Engineer: The target is a bacterial KilA-N DNA-binding domain-containing protein: MSDNELVFVPLELIENKILLLRGKKVMLDRDLATLYGVKTHVLNQAVRRNLKRFPSDFMFQLTQTEAKNLISQFVISSWGGLRKYPFVFTEQGVAMLSGILSSDRAIAVNIQIMRTFTKLRGMTKLRHPEAKRSGVRGIS

The starting minibinder is: QEISLRRSGYENARDQLADIREARREPIATGEAAEVAGPEGLASEAAFEVQDAVLLEVFEEWEREEQ

A model of the two together, with the target as the first chain:
């Protein structure tokens, strides 16, 4: 029985779940479900009820090759594992999940995930990590 | 061309947030609120406000990087 203990998901765990695929940062449906504390089927059902809010640049299904390369090589190739390849959610897809899963737990986890995405953008750019670089404004 | 670009990333970020806020309300209108809220019900107003601020900040950053 875990109540508030899952609210403090370590950033390191979230970072390990963010993948680069097709030039985008994405997360697997099963990893998101685990972080939210729900079964993968529950997450996928919520998404399916709101499919109009998940265009292909928010969520897409992995090809067989992508699934094998990104998930442990033996996890998907088990019995009947080829019936349904996982879905992944981009940064925008994860943001939309915040509107679909509206409990306090879901919000807290989602915020931690969004902050992790932001941290990874800073690391990729290799700039000073200050959020307030005073005087930063459009150059128009 | 620069003159007509007032529909900036800031405007797009607010539109994206509006879509998310509408998604939160839609199950209530259809009588399916329990499915999105889980066992303890909908989150507090304060929690939504924090989430909205983070989303807006992220969306604005994404728009800047696209340009």
């Amino acid at each position: 029985m875990s109540d508030n203990e899952l609210v403090f998901v370590p950033l390191e765990l979230i970072e390990n779940k963010i993948l680069l695929l097709r030039g985008k940062k994405v997360m697997l449906d099963r990893d998101l479900a685990t972080l939210y504390g729900v079964k993968t089927h529950v997450l996928n059902q919520a998404v399916r009820r709101n499919l109009k809010r998940f265009p292909s640049d928010f969520m897409f299904q992995l090809t067989q090759t992508e699934a094998k390369n990104l998930i442990s090589q033996f996890v998907i190739s088990s019995w009947g594992g080829l019936r349904k390849y996982p879905f992944v959610f981009t940064e925008q897809g994860v943001a939309m999940l915040s509107g679909i899963l509206s409990s306090d737990r879901a919000i807290a986890v989602n915020i931690q995930i969004m902050r992790t995405f932001t941290k990874l953008r800073g690391m990729t750019k290799l700039r000073h990590p200050e959020a307030k670089r005073s005087g930063v404004r459009g150059i128009s | 061309q620069e003159i007509s670009l007032r529909r900036s990333g800031y405007e797009n970020a607010r539109d994206q947030l509006a879509d998310i806020r509408e998604a939160r309300r839609e199950p209530i209108a259809t009588g399916e609120a329990a499915e999105v809220a889980g066992p303890e019900g909908l989150a507090s107003e304060a929690a939504f406000e924090v989430q909205d601020a983070v989303l807006l900040e992220v969306f604005e950053e994404w728009e800047r990087e696209e340009q």

Analyst: All structures and binding effects here are computed predictions, not measurements.

Engineer: Is the mutant with R to M at position 24 and A to G at position 43 a stronger or weaker binder than the start?

Analyst: Far weaker, by prediction. Originally, binder R24 and A43 form backbone hydrogen bonds with target G99 and S102 respectively, and A43 rests against target S103, D104 and I107. The mutant cannot be placed reliably, and neither swap can be blamed alone.

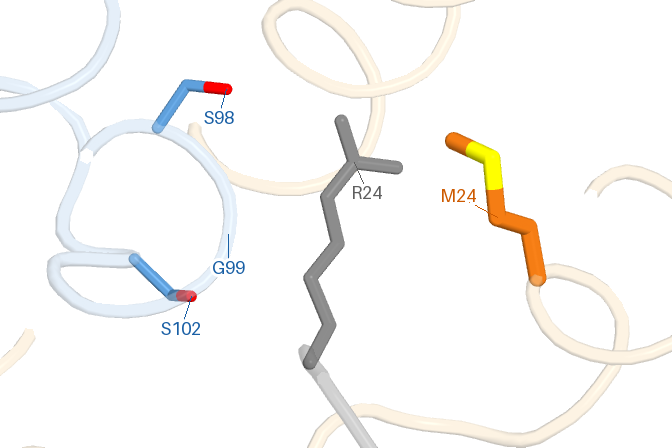
R to M at position 24, overlaid on the earlier pose, with the old side chain gray, the new orange, and target S98, G99 and S102 blue. Throughout, dashed lines are the polar contacts of just the one model drawn; some don't hold up in repeat predictions, and the text doesn't count them.

Engineer: Are V to I at position 50 and F to Y at position 59 a gain or a loss?

Analyst: A predicted loss, with no dependable binding arrangement. Binder V50 only grazes target I111, while binder F59 lies against target A95. An added hydroxyl may suit that nonpolar contact poorly, but its effect is not isolated.

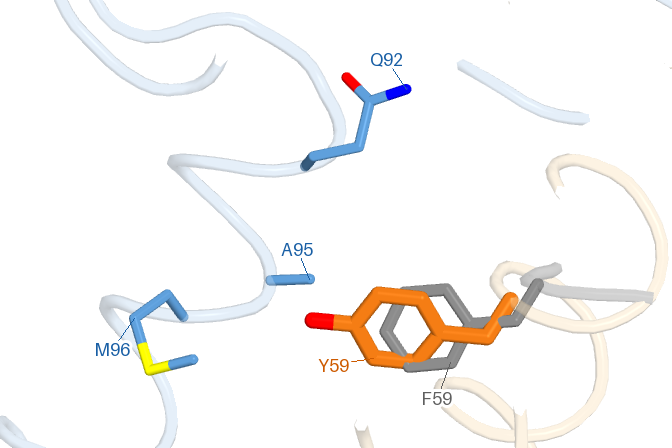
F to Y at position 59, with target Q92, A95 and M96.

Engineer: Should A to V at position 43 with L to G at position 55 increase affinity?

Analyst: No, a large decrease is expected, and the placement is uncertain. Valine may crowd the binder's loop against target S102. Glycine removes the side chain that meets target A95 and M114, and could loosen the binder's third helix.

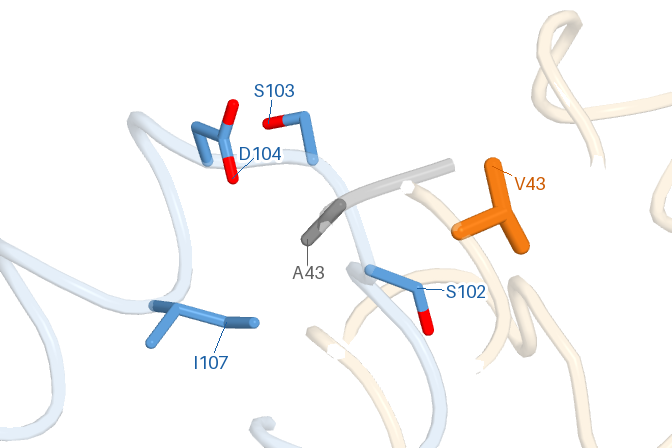
A to V at position 43, overlaid on the earlier pose, with target S102, S103, D104 and I107.

Engineer: Does E to W at position 35 help or hurt?

Analyst: It hurts predicted binding. Binder E35 forms a salt bridge with target R49, which neutral, bulky tryptophan cannot replace. That may be the cost, though the mutant's contacts are unresolved.

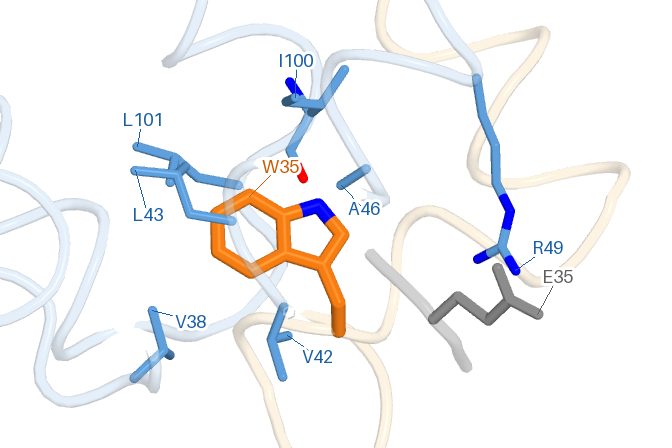
E to W at position 35, with target residues including V42, A46 and R49.

Engineer: Is binding stronger or weaker with A to Y at position 43 alone?

Analyst: Far weaker in the prediction, with no trustworthy placement. Binder A43 sits close against target S102 through D104, probably leaving no room for a ring. The glycine and valine mutants also fit a preference for alanine, though both carry another swap.

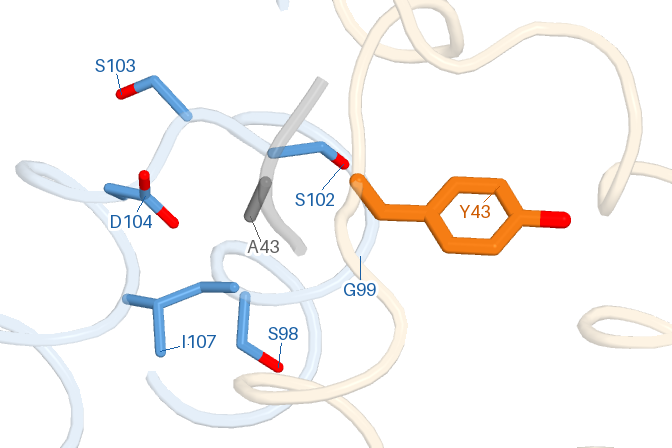
A to Y at position 43, overlaid on the earlier pose, with target residues including S102, D104 and I107.

Engineer: Gain or loss for V to A at position 36 with F to I at position 48?

Analyst: A computed loss. Binder V36 contacts target I100, and binder F48 covers target S102 and I107. Shrinking both plausibly sacrifices nonpolar packing, but the mutant's structure is too uncertain to confirm it.

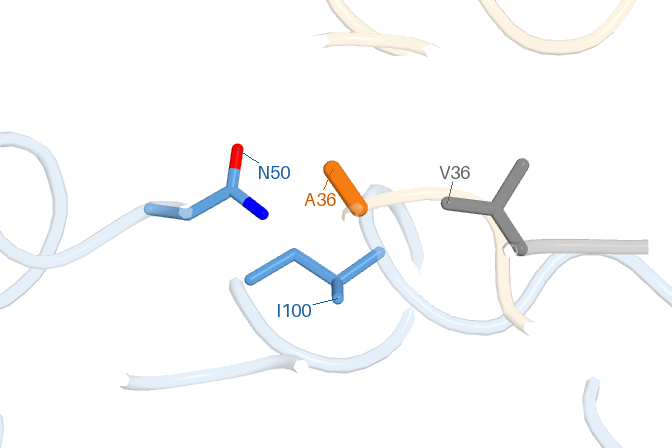
V to A at position 36, overlaid on the earlier pose, with target N50 and I100.

Engineer: Is A to L at position 23 expected to increase affinity?

Analyst: Yes, an increase is expected. In the binder's first helix, alanine reaches target R53 and G99. Leucine keeps those and adds N50, M96 and I100, apparently filling spare room. Binder D19 also gains a salt bridge with target R53, and binder A33 and A37 gain hydrogen bonds to target S102, although binder W62 loses target M114. This becomes the best design so far.

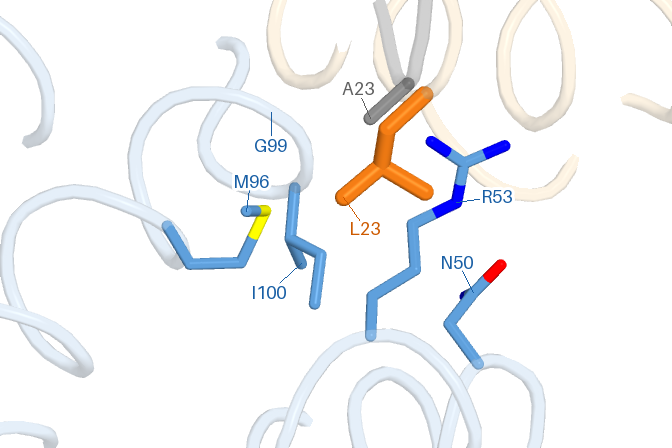
A to L at position 23, with target N50, R53, M96, G99 and I100.

Engineer: On that design, does A to T at position 37 help or hurt?

Analyst: It is predicted to hurt. Threonine still meets target S102 but loses alanine's backbone hydrogen bond to it and the contact with target S103. Binder A33 loses its bond too. The branched side chain may disturb how the second helix sits.

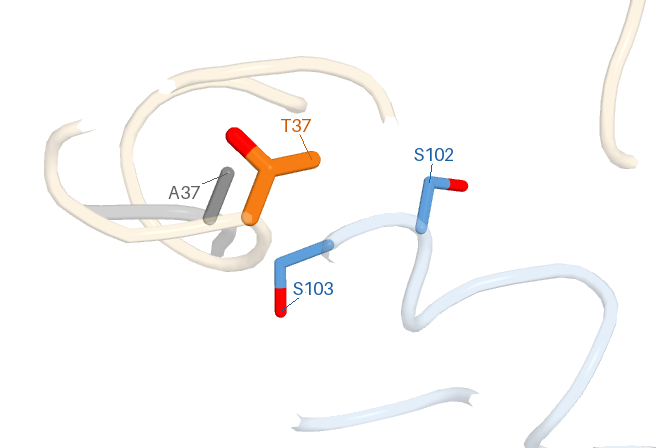
A to T at position 37, with target S102 and S103.

Engineer: Stronger or weaker with P to N at position 27 and L to V at position 42?

Analyst: Far stronger, as modelled. Proline only brushes target G99, whereas asparagine hydrogen bonds to its backbone. Binder position 42 skims target S102 either way. Binder W62 regains target M114 but leaves A95, and binder R24 loses its packing against target G99. Replacing proline may also relax the first helix, but the credit cannot be divided. Both swaps carry forward.

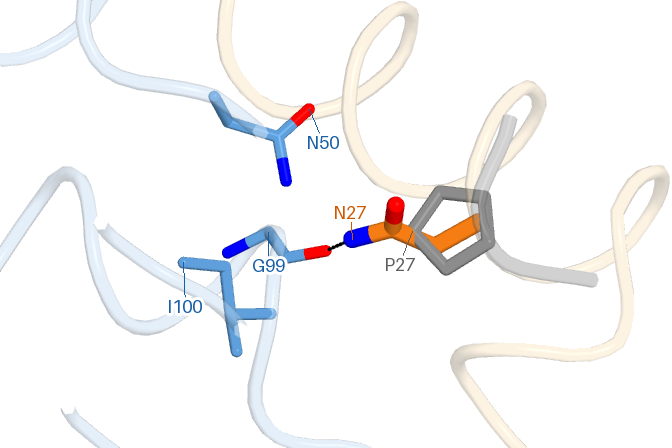
P to N at position 27, with target N50, G99 and I100.

Engineer: Is R to K at position 7 a gain or a loss?

Analyst: Seemingly a wash for predicted binding. This binder loop arginine has no consistent partner, and lysine keeps the charge while only grazing target D57. The swap is not kept.

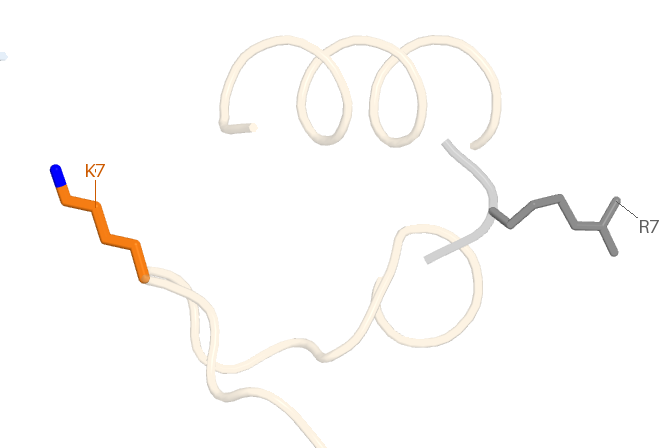
R to K at position 7, with the old binder overlaid on the new pose and no target residue close enough to draw.

Engineer: Should S to A at position 8 increase affinity?

Analyst: No change is expected. Neither residue holds a lasting target contact from this loop, so the hydroxyl seems to matter little here. Serine stays.

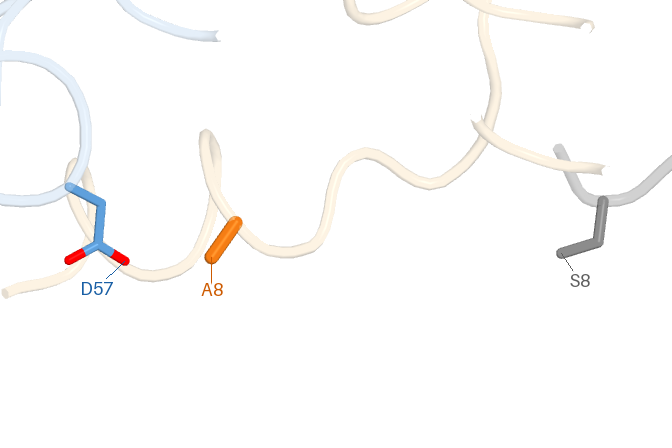
S to A at position 8, with the old binder overlaid on the new pose, near target D57.

Engineer: Does Q to F at position 16 help or hurt?

Analyst: It helps predicted binding. The first helix trades a hydrogen bond to target Q92 for a ring against target F58, A95 and M96. Binder I3 gains contact with target E91 and Q92, and binder S8 bonds to target D57. Covering the hydrophobic patch apparently outweighs further hydrogen bonds lost at binder D19, N27 and A33. This is now the best design so far.

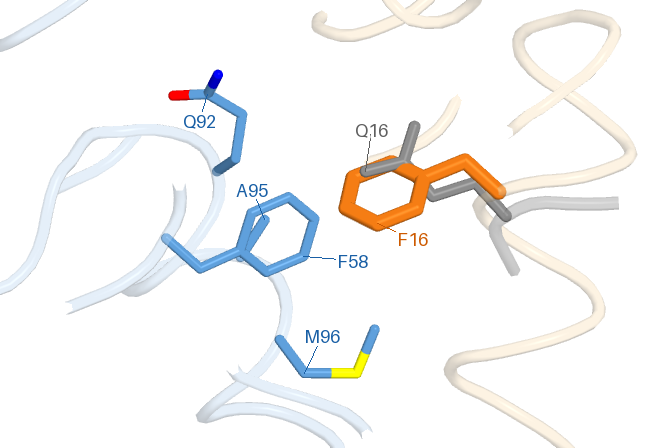
Q to F at position 16, with target F58, Q92, A95 and M96.

Engineer: Stronger or weaker with D to E at position 19 and A to S at position 47?

Analyst: Neither, the prediction is about on par. Binder E19 preserves the salt bridge with target R53, and binder S47 adds a hydrogen bond to target D104. Polar gains here and elsewhere may be offset as binder I20 and V58 lose target A95 and M114 respectively. Neither swap is kept.

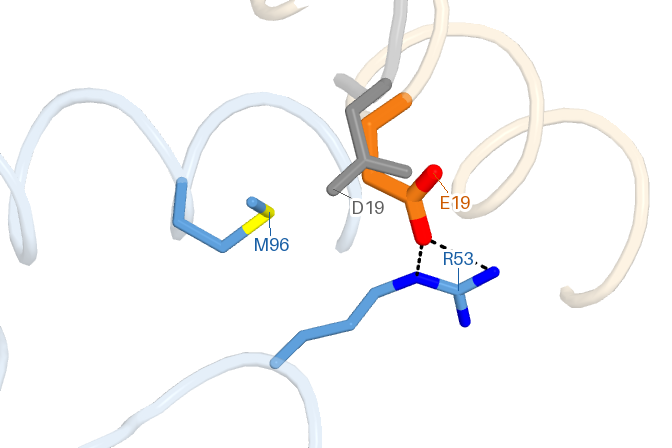
D to E at position 19, with target R53 and M96.

Engineer: Gain or loss for F to Y at position 16 with G to Y at position 41?

Analyst: A modelled loss. Binder Y16 keeps the ring's contacts and adds a hydrogen bond to the backbone of target Q92, while position 41 still only skims target S102 and S103. The contacts do not explain the result. Burying a hydroxyl or losing a flexible loop glycine could each contribute.

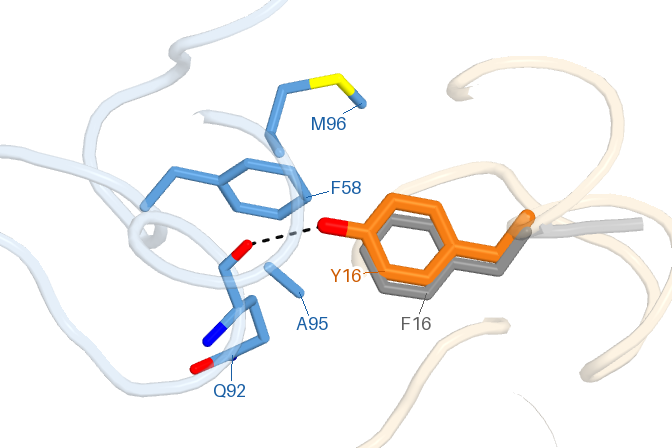
F to Y at position 16, with target F58, Q92, A95 and M96.

Engineer: Should N to K at position 27 with F to I at position 48 raise affinity?

Analyst: No, a decrease is expected. Binder F48 lies against target S102 and I107, whereas isoleucine hardly reaches I107. Lysine brings positive charge near target R49, and binder E40 and V58 lose contacts. Both mutants with I48 fare worse, but neither isolates it.

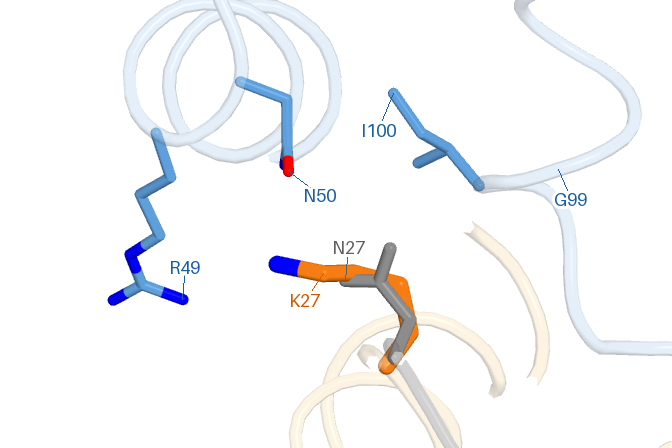
N to K at position 27, with target R49, N50, G99 and I100.

Engineer: Does L to V at position 55 help or hurt?

Analyst: It hurts, by prediction. Valine meets target M114 more firmly than leucine does in the best design so far, yet binder V58 and W62 both lose that methionine. Despite new contacts elsewhere, valine, a poorer helix former, may unsettle the third helix.

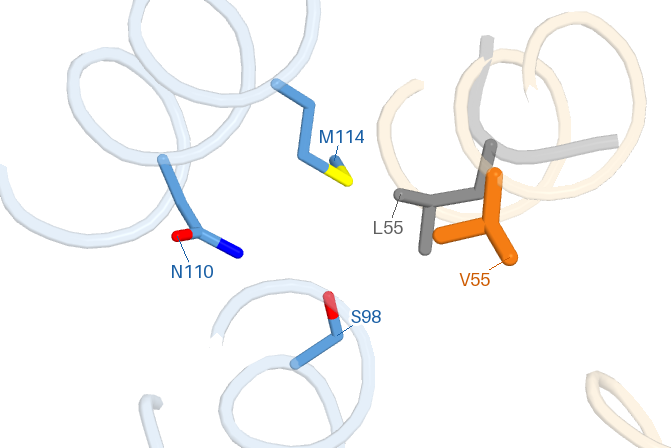
L to V at position 55, with target S98, N110 and M114.

Engineer: Stronger or weaker with I to F at position 20 and V to A at position 58?

Analyst: Weaker, as computed. Binder F20 keeps target A95 and M96 and adds S98 and G99, but binder A58 scarcely reaches target M114, which valine covers. The ring may crowd its site, or the lost packing may dominate.

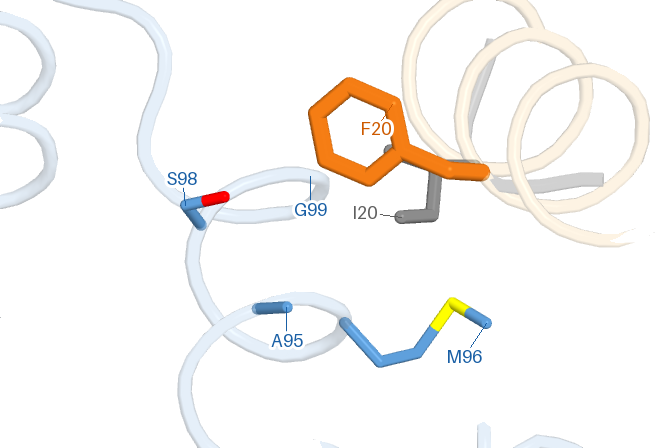
I to F at position 20, with target A95, M96, S98 and G99.

Engineer: Is R to L at position 24 a gain or a loss?

Analyst: Seemingly neither, in the prediction. Both residues lie against target G99, and hydrogen bonds to it from binder N27 and the L24 backbone bring no clear benefit. The charge appears dispensable, but arginine stays.

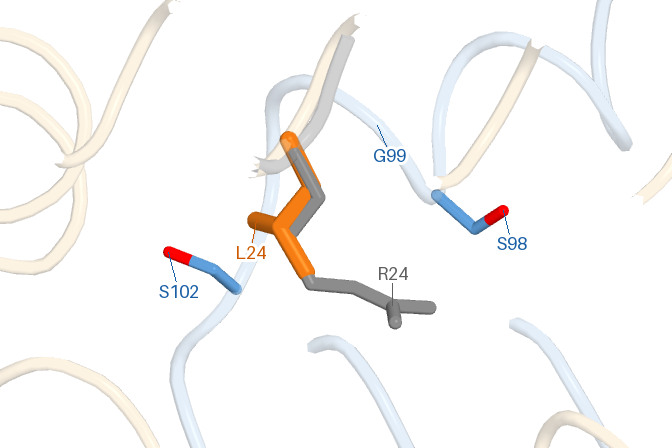
R to L at position 24, with target S98, G99 and S102.

Engineer: Is V to I at position 42 expected to increase affinity?

Analyst: No change is expected. Either loop residue only brushes target S102, so the extra carbon probably has little to cover. Valine stays.

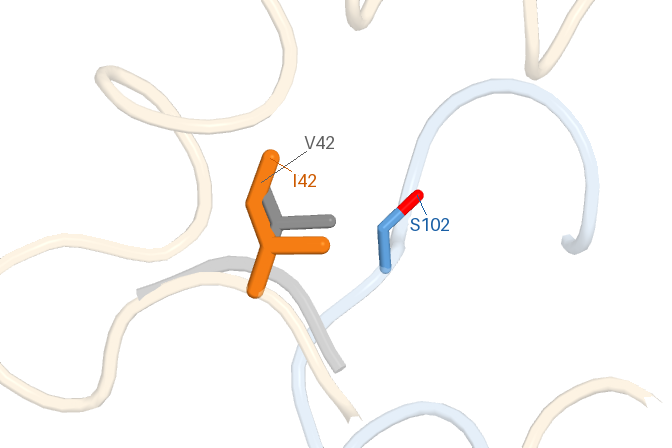
V to I at position 42, with target S102.

Engineer: Which design is best overall?

Analyst: The one combining Q to F at position 16, A to L at position 23, P to N at position 27 and L to V at position 42. It is predicted to bind far better than the start, with a confidently modelled interface.

Its sequence is: QEISLRRSGYENARDFLADIRELRRENIATGEAAEVAGPEGVASEAAFEVQDAVLLEVFEEWEREEQ

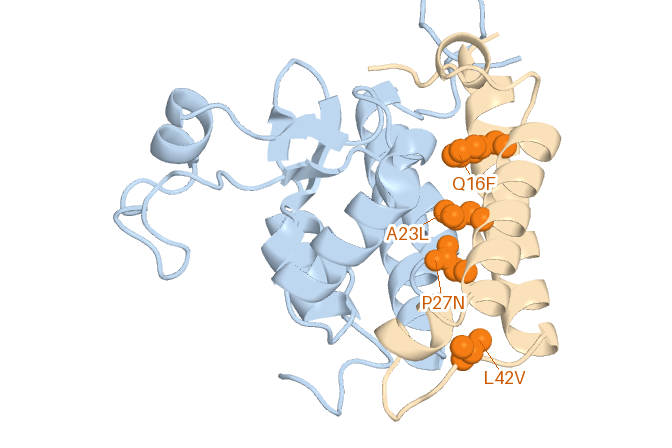
The final complex, with the target pale blue, the binder pale orange and side chains that differ from the start as orange spheres.

Engineer: What does this target want from a binder?

Analyst: The predictions favor hydrophobic coverage of target F58, A95, M96 and I100 by the binder's first helix, with phenylalanine at 16, isoleucine at 20 and leucine at 23. Alongside, acidic binder residues 19 and 26 pair with target R53, and 32 with target R49. Binder N27 and V42 are favored as a pair.

Around target S102 and S103, small residues that let the backbone approach do best, particularly alanine at binder positions 37 and 43. On the third helix, the favored design keeps L55 and sets nonpolar F48, V54, V58 and W62 along target I107, I111 and M114.

The predictions argue against threonine at binder position 37, a ring at 43, tryptophan at 35 and valine at 55, and more tentatively against shrinking 48 or 58. Extra hydrogen bonds alone do not reliably improve predicted binding, especially when nonpolar packing is lost.